# Side-chain chemistry of a minibinder against a bacterial aldehyde-activating protein

The site on this bacterial aldehyde-activating protein is made largely of loops, in which acidic side chains lie among exposed nonpolar ones. A binder must cover this uneven surface while compensating for the water it displaces from charged groups and backbone. The starting design is a 68-residue minibinder that presents two helices to the site.

Target sequence: MKTTYHDSCHCGAVRYAAALDLSEGVRRCNCSYCAKTRYAKAFTGDDELTILAGKEMLADYRGPDSVWPEDHIHHRFCTRCGVQVFSRGYLENFGGWFYAVNTATLDDASDEELAAAPIIYENGREDRQEEAPAVTSYL

Starting binder sequence: SERLRRITKKYARQMARQERYVRRLEKKARRGENPEGNRKRVANIREFMAEMEEHFAAKAAEVAEEEQ

Backbone model:
């Protein structure tokens, strides 16, 4: 069942609300972007995230050598504190347009809720995200 | 070049990923699991794969130009 969480970057300039069902899992991927940002992400629908403040503080990052069409995945981060807050993109297996939310930003998720969320490991390094990589302990 | 070789390898892996997903959805449709919905998803993914191919061709040309 989805719960609405309230989220912020570290400095508080960017605030948003996201409806998430953490029982669907928190994903950890070994691709270079997710590994470098330590991205623990939960997916939700395009209409389930609302920016409440600080839209003007959000930058947009796509890898410079991306082979994806322009609309695929855009990573957003706060320009003041650098925290990566969410990504927006298109994947048919998530119902088309989606958000991935950095679960570290869920200010009103309890430790118990976060600990209960299943962890789903993804082998993004080899572009086989449907499988876990051989080594997950450092993710 | 090394950069061009790298992005070509990434493109090939991503296309293979989309093909694996298409095969899974086609299998679900054949088994009667939401067949209309899954066939529509296959069509959308194949259209997206065509967009990826077009984008890759443009990106590869851009990289080749920059390396001259």
């Amino acid at each position: 069942m989805k719960t609405t969480y309230h989220d912020s970057c570290h400095c508080g300039a960017v605030r948003y609300a996201a409806a998430l069902d953490l029982s669907e899992g928190v994903r950890r991927c070994n691709c270079s972007y997710c590994a470098k940002t330590r991205y623990a992400k939960a997916f939700t629908g395009d209409d389930e995230l609302t920016i409440l403040a600080g839209k003007e503080m959000l930058a947009d990052y796509r890898g410079p050598d991306s082979v994806w069409p322009e609309d695929h995945i855009h990573h957003r981060f706060c320009t003041r504190c650098g925290v990566q807050v969410f990504s927006r993109g298109y994947l048919e297996n998530f119902g088309g347009w989606f958000y991935a939310v950095n679960t570290a930003t869920l200010d009103d998720a309890s430790d118990e809720e976060l600990a209960a969320a299943p962890i789903i490991y993804e082998n993004g390094r080899e572009d086989r995200q449907e499988e876990a990589p051989a080594v997950t302990s450092y993710l | 070049s090394e950069r061009l070789r790298r992005i070509t390898k990434k493109y090939a892996r991503q296309m293979a990923r989309q093909e694996r997903y298409v095969r899974r959805l086609e299998k679900k449709a054949r088994r009667g699991e939401n067949p209309e919905g899954n066939r529509k998803r296959v069509a959308n993914i194949r259209e997206f794969m065509a967009e990826m191919e077009e984008h890759f061709a443009a990106k590869a040309a851009e990289v080749a130009e920059e390396e001259q």

All structures and binding effects are computed, not measured, and may be mistaken. Each variant mutates the working design, meaning the best binder so far, which stays the same unless mutations are said to be carried forward.

## 1. Arg6 to Gln

The predicted interaction between the target and the Arg6 to Gln variant suffers. Arg6, on helix 1, forms a salt bridge with target Asp65, which neutral glutamine cannot reproduce. That loss is a plausible cause, although the variant cannot be placed reliably on the target.

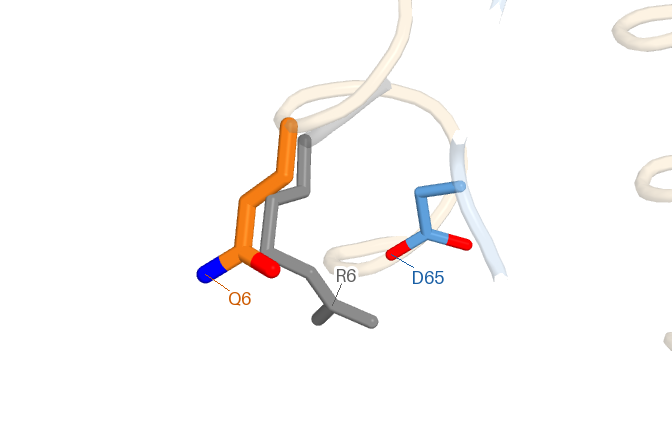
Arg6 to Gln near target Asp65, with the old side chain in gray, the new one in orange and the target in blue. Only one of the repeated predictions is pictured each time, with dashes for its possible hydrogen bonds; only those that persist from model to model count as bonds in the text.

## 2. Met52 to Gln

Given Met52 to Gln, binding is expected to diminish. Met52, on helix 2, rests against target Trp68 and Pro69. The variant's binding mode is uncertain, but a polar amide probably covers these rings less well than a thioether of similar length.

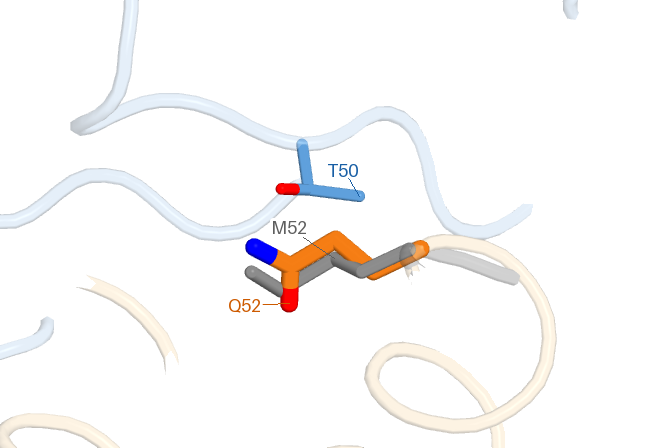
Met52 to Gln with target Thr50, the old binder laid onto the new pose.

## 3. Tyr11 to Gly, Arg24 to Lys and His55 to Phe

Together, Tyr11 to Gly, Arg24 to Lys and His55 to Phe are predicted to disfavor binding. Beforehand, Tyr11 contacts target Val67, Arg24 grazes target Glu130, and His55 hydrogen-bonds to the target backbone at Ser66 and Trp68. No dependable complex emerges for the variant. Glycine removes packing surface and tends to destabilize helices, while phenylalanine lacks histidine's polar nitrogens, so either could contribute.

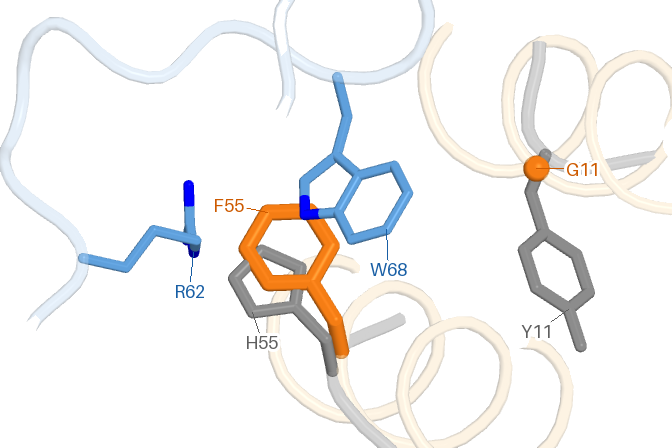
His55 to Phe and Tyr11 to Gly with target Arg62 and Trp68, the old binder laid onto the new pose.

## 4. Arg17 to Leu

Predicted affinity after Arg17 to Leu stands below that of the working design. Arg17, on helix 1, lies against target Gln129 and hydrogen-bonds to it. Leucine's contacts are unresolved, but its shorter, nonpolar side chain cannot make that bond, which may explain the decline.

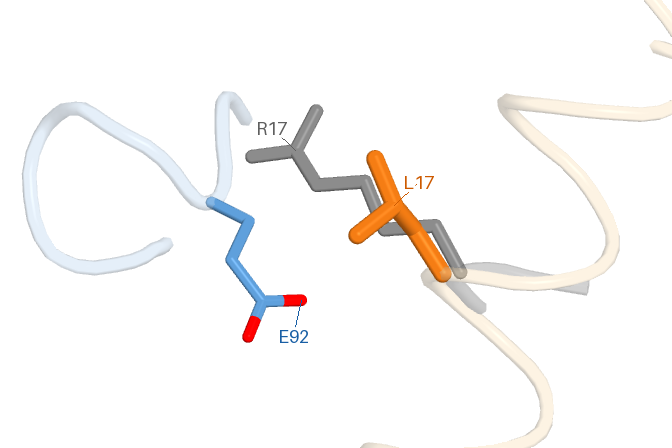
Arg17 to Leu with target Glu92, the old binder laid onto the new pose.

## 5. Gln14 to Lys and Glu51 to Ala

For Gln14 to Lys with Glu51 to Ala, the computed verdict is an improved binder. Position 14, on helix 1, exchanges a hydrogen bond to target Asp127 for a salt bridge, and now meets target Val67 as well as Trp68. On helix 2, Ala51 settles against target Pro69, which glutamate only brushed.

Elsewhere, binder Lys10 gains contact with target Val67 and a hydrogen bond to the Asp65 backbone, and binder Phe48 reaches target Leu91. Charge pairing and closer nonpolar contact may both help. Both mutations are carried forward.

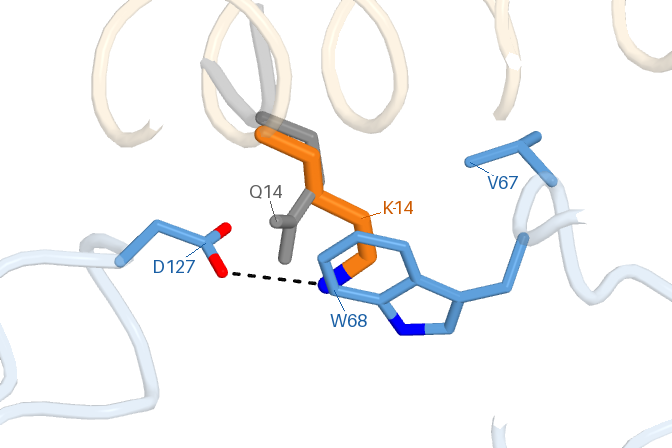
Gln14 to Lys with target Val67, Trp68 and Asp127.

## 6. Lys10 to Arg, Arg17 to Lys and Arg20 to Glu

The modelled interaction suffers with Lys10 to Arg, Arg17 to Lys and Arg20 to Glu, all on helix 1. Position 10 keeps its contacts, while position 17 leaves target Gln129 for the Asp127 backbone and Glu130. These were partners of binder Arg20, whose replacement makes no lasting contact. Reversing a charge beside target Glu130 is a likely liability, although it is not tested alone.

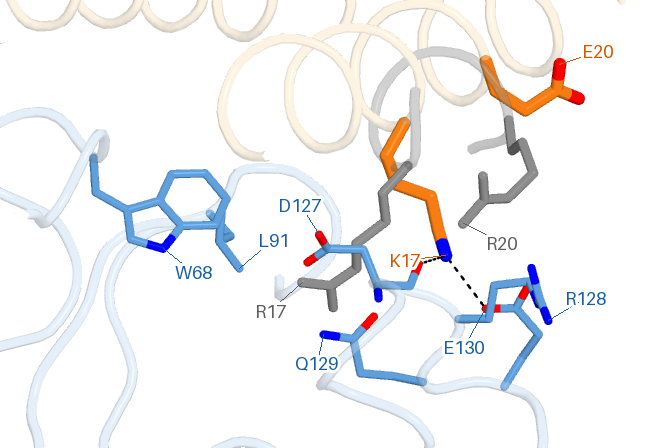
Arg17 to Lys and Arg20 to Glu with target residues including Asp127, Arg128, Gln129 and Glu130.

## 7. Asn44 to Arg

Given Asn44 to Arg, binding is expected to improve. This helix 2 position stays against target Glu92, but its hydrogen bond becomes a salt bridge. A positive guanidinium group presumably complements the carboxylate better than a neutral amide does. The mutation is carried forward.

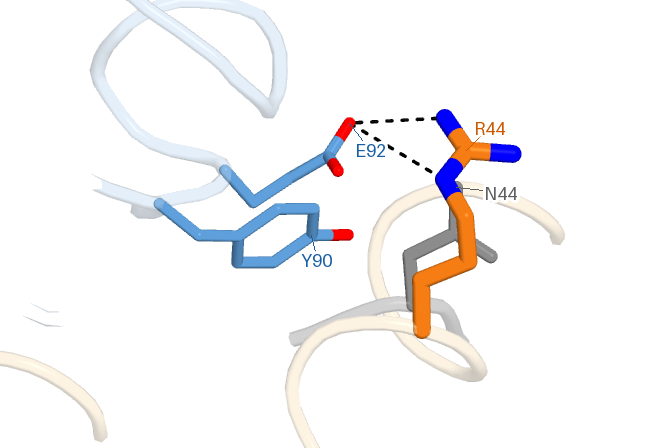
Asn44 to Arg with target Tyr90 and Glu92.

## 8. Arg41 to Asn

Arg41 to Asn, on helix 2, is predicted to disfavor binding strongly. Arg41 only skims target Glu92, and the variant has no well-defined placement. So marginal a contact does not explain the size of the loss, although longer-range attraction to the carboxylate may matter.

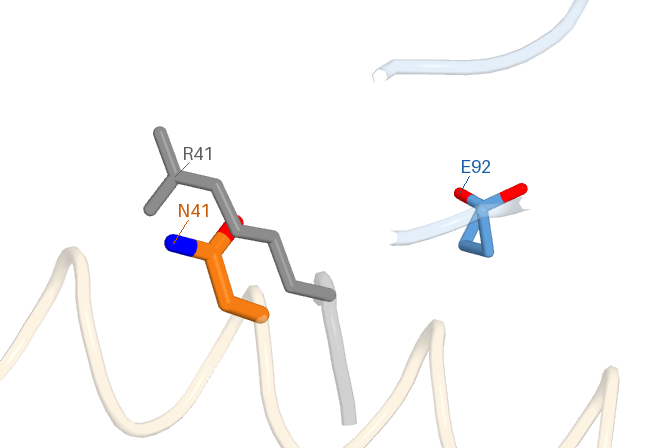
Arg41 to Asn with target Glu92.

## 9. Lys14 to Met

Computed affinity after Lys14 to Met stands far below that of the working design. Lys14 lies along target Val67 and Trp68 and pairs with Asp127. Methionine offers a similarly slender chain without the charge. Its contacts cannot be assigned, but the comparison suggests that the salt bridge is important.

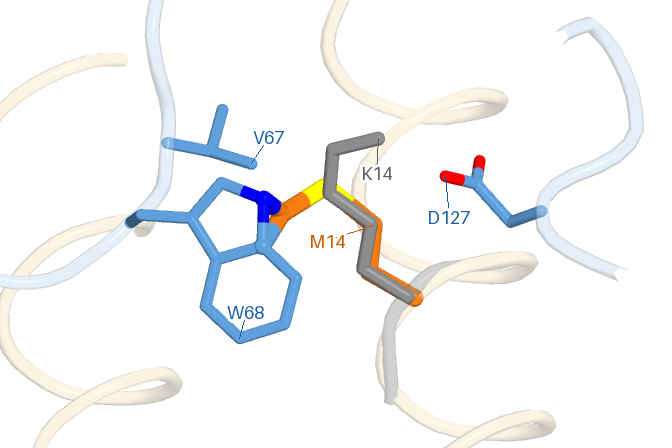
Lys14 to Met with target Val67, Trp68 and Asp127.

## 10. Tyr11 to Phe, Lys14 to Ile and Arg20 to Trp

For Tyr11 to Phe, Lys14 to Ile and Arg20 to Trp, the predicted verdict is a severely impaired binder. Phe11 preserves contact with target Val67. Ile14 touches target Trp68 and Asp127 without a salt bridge, and Trp20 scarcely reaches target Glu130. Binder Lys10 and Arg17 take up bridges to target Asp127 and Glu130, respectively, but give up their earlier hydrogen bonds. Neighboring cations thus seem unable to make up for those removed.

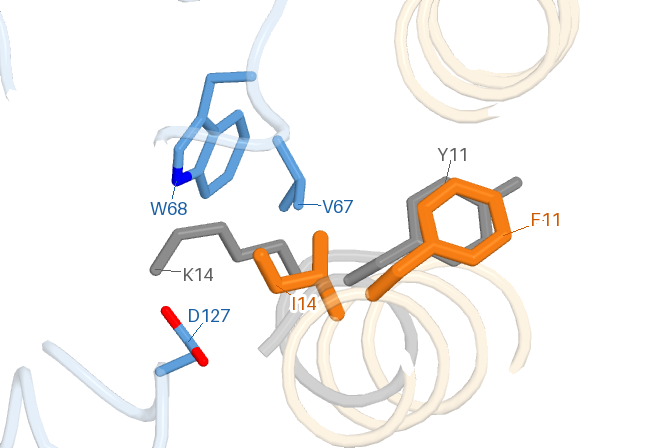
Lys14 to Ile and Tyr11 to Phe with target Val67, Trp68 and Asp127.

## 11. Tyr21 to Phe, Ile45 to Ser and His55 to Asn

The predicted interaction benefits from Tyr21 to Phe, Ile45 to Ser and His55 to Asn. Phe21 adds target Glu92 to the existing contact with Asn93. The smaller Ser45 largely withdraws from Glu92, perhaps making room for binder Arg41, which now forms a salt bridge there. Asn55 gives up histidine's ring packing but still hydrogen-bonds to the target backbone, at Val67 and Trp68. The contributions cannot be separated, and all three mutations are carried forward.

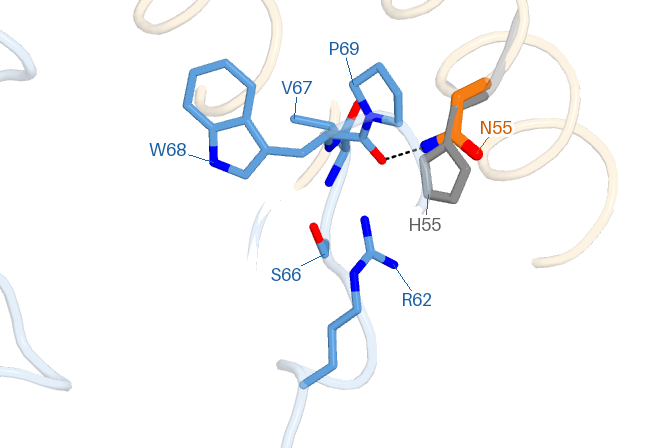
His55 to Asn with target Arg62, Ser66, Val67, Trp68 and Pro69.

## 12. Ile7 to Lys

Given Ile7 to Lys, binding is expected to diminish sharply. This helix 1 position trades packing against target Asp65 for a salt bridge. Meanwhile, binder Lys59 loses its own bridge to Asp65 and its hydrogen bond to the target Pro64 backbone, and binder Ala51 parts from target Pro69. Another cation around an already paired carboxylate may simply displace useful contacts.

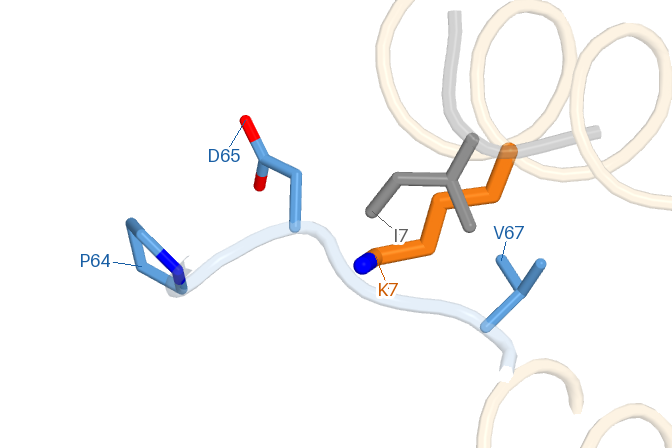
Ile7 to Lys with target Pro64, Asp65 and Val67.

## 13. Arg3 to Tyr, Arg44 to Val and Ser45 to Thr

Within the binding region, Arg3 to Tyr, Arg44 to Val and Ser45 to Thr are predicted to disfavor binding greatly. Arg3 and Arg44 form salt bridges with target Asp65 and Glu92, respectively, while Ser45 hardly meets Glu92. The variant's docking is unreliable. Losing both charges is a likely cause, and adjacent β-branched residues may also weaken helix 2.

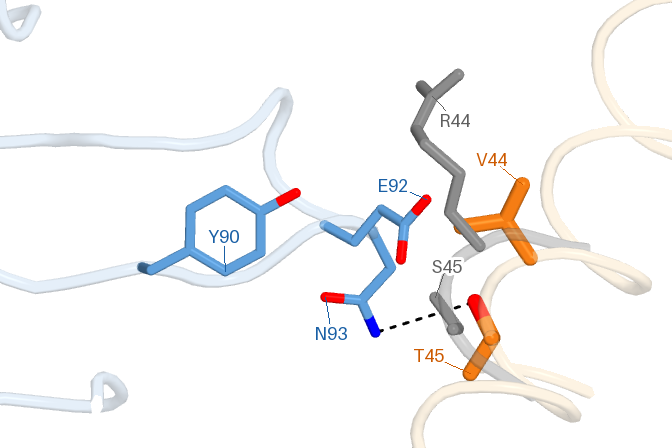
Arg44 to Val and Ser45 to Thr with target Tyr90, Glu92 and Asn93.

## 14. Ala57 to Glu and Lys59 to Leu

Modelled affinity after Ala57 to Glu and Lys59 to Leu stands above that of the working design. Position 57, on helix 2, makes no persistent target contact in either form. Leu59 stays against target Asp65 without lysine's salt bridge or its bond to the Pro64 backbone, and binder Phe48 gains contact with target His72. The charge at 59 may be dispensable because binder Arg3 also pairs with Asp65. Neither mutation is isolated, and both are carried forward.

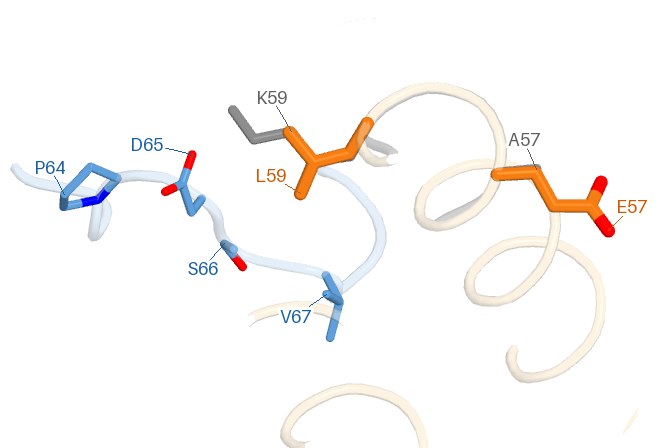
Lys59 to Leu and Ala57 to Glu with target Pro64, Asp65, Ser66 and Val67.

## 15. Arg6 to Phe

For Arg6 to Phe, the computed verdict is an impaired binder. Arg6 now makes only glancing contact with target Asp65, and phenylalanine finds no stable partner. Together with the glutamine variant, this suggests that positive charge here helps even without a close salt bridge.

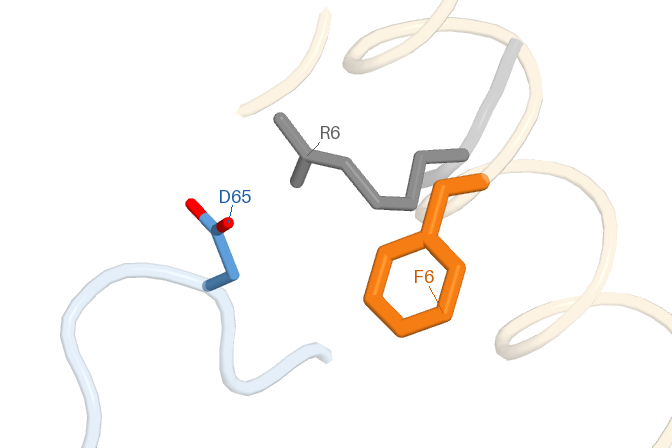
Arg6 to Phe with target Asp65.

## 16. Ala29 to Val

The predicted interaction is essentially unaffected by Ala29 to Val. Neither side chain at this helix 1 position engages the target consistently, so the added bulk probably has little bearing on the interface.

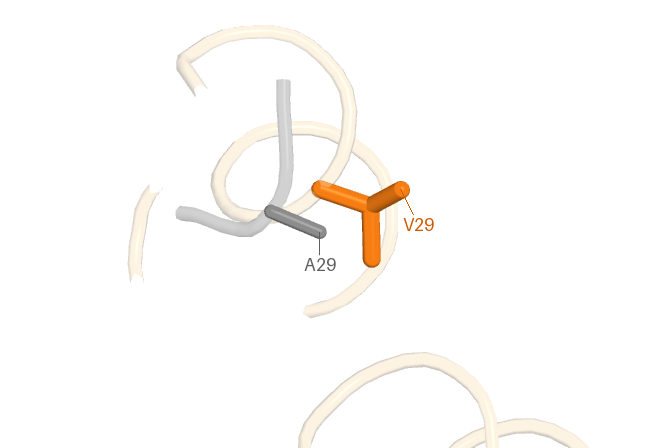
Ala29 to Val, with no target residue close enough to be drawn.

## 17. Lys10 to His and Phe48 to Lys

Given Lys10 to His and Phe48 to Lys, binding is expected to be much diminished. His10 loses lysine's hold on the target Asp65 backbone and Val67. Phe48, on helix 2, nestles among target Trp68, Pro69, His72, Tyr90 and Leu91, whereas Lys48 keeps only Tyr90 and forms a salt bridge with target Asp71. Among other shifts, binder Arg13 moves its bridge from target Asp127 to Glu126. The new ion pairs apparently cannot repay the lost nonpolar burial and backbone bond, though each mutation's share is unknown.

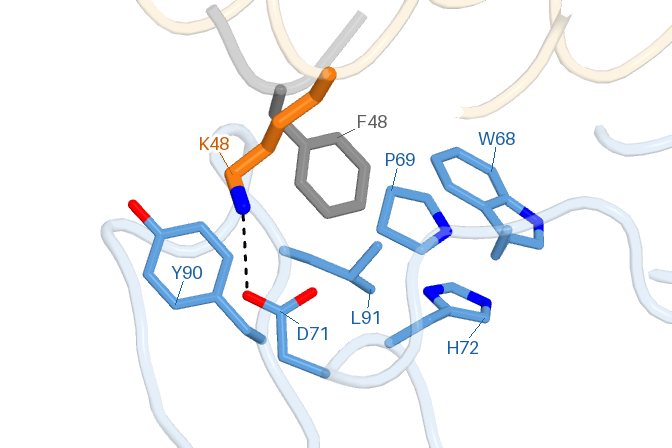
Phe48 to Lys with target Trp68, Pro69, Asp71, His72, Tyr90 and Leu91.

## 18. Lys27 to Arg and Ala29 to Val

Lys27 to Arg with Ala29 to Val has a roughly neutral influence on predicted binding. Both helix 1 positions lack sustained target contact before and after, and the charge is conserved, consistent with little change.

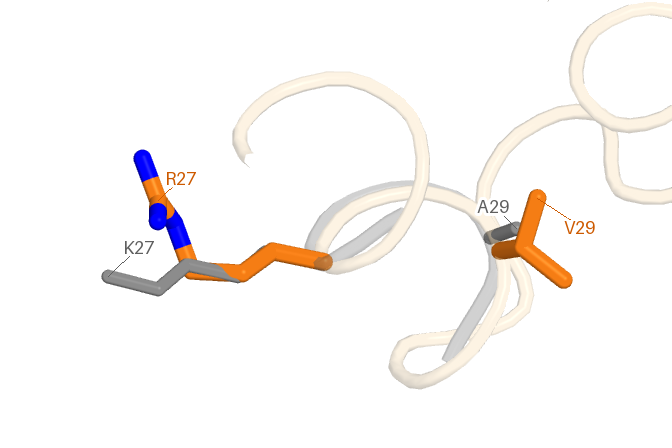
Lys27 to Arg and Ala29 to Val, with no target residue close enough to be drawn.

## The final design and what the predictions favor

The best design overall is variant 14, which carries Gln14 to Lys, Tyr21 to Phe, Asn44 to Arg, Ile45 to Ser, Glu51 to Ala, His55 to Asn, Ala57 to Glu and Lys59 to Leu. It is predicted to bind far better than the starting design, with a confidently modelled interface.

Final binder sequence: SERLRRITKKYARKMARQERFVRRLEKKARRGENPEGNRKRVARSREFMAAMEENFEALAAEVAEEEQ

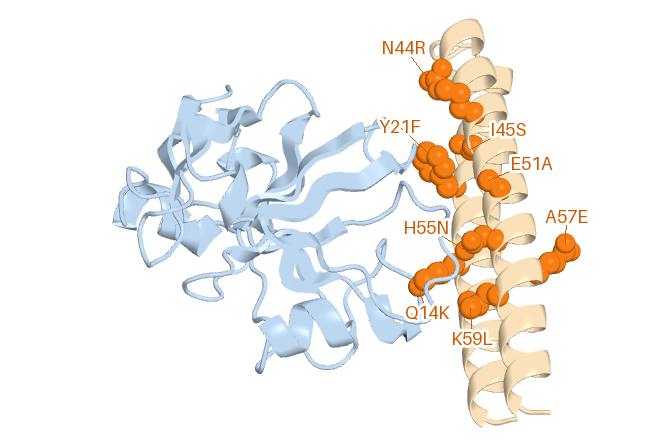
The final complex, with the target in pale blue, the binder in pale orange and side chains that differ from the start as orange spheres.

The predictions favor a nonpolar center bordered by well-placed positive charges. At the center, an aromatic residue at binder position 48 and nonpolar Ala51 and Met52 cover the patch around target Trp68 and Pro69. Nearby, binder Lys10 and Asn55 offer hydrogen bonds to the target loop backbone. At the border, binder Arg13 and Lys14 pair with target Asp127, Arg20 with target Glu130, Arg41 and Arg44 with target Glu92, and Arg3 with target Asp65. Arginine is also favored at position 6 and at position 17, where it hydrogen-bonds to target Gln129.

The predictions argue against polar replacements at binder positions 48 and 52, and against removing the charge at 6, 14, 17 or 41. The evidence for positions 3, 10, 20, 48, 51 and 55 comes only from combined mutations, and that for 13 from contacts alone. More positive charge is not always favored: beside target Asp65, the preferred design has nonpolar side chains at 7 and 59, and a new salt bridge appears to be a poor trade when it displaces existing contacts.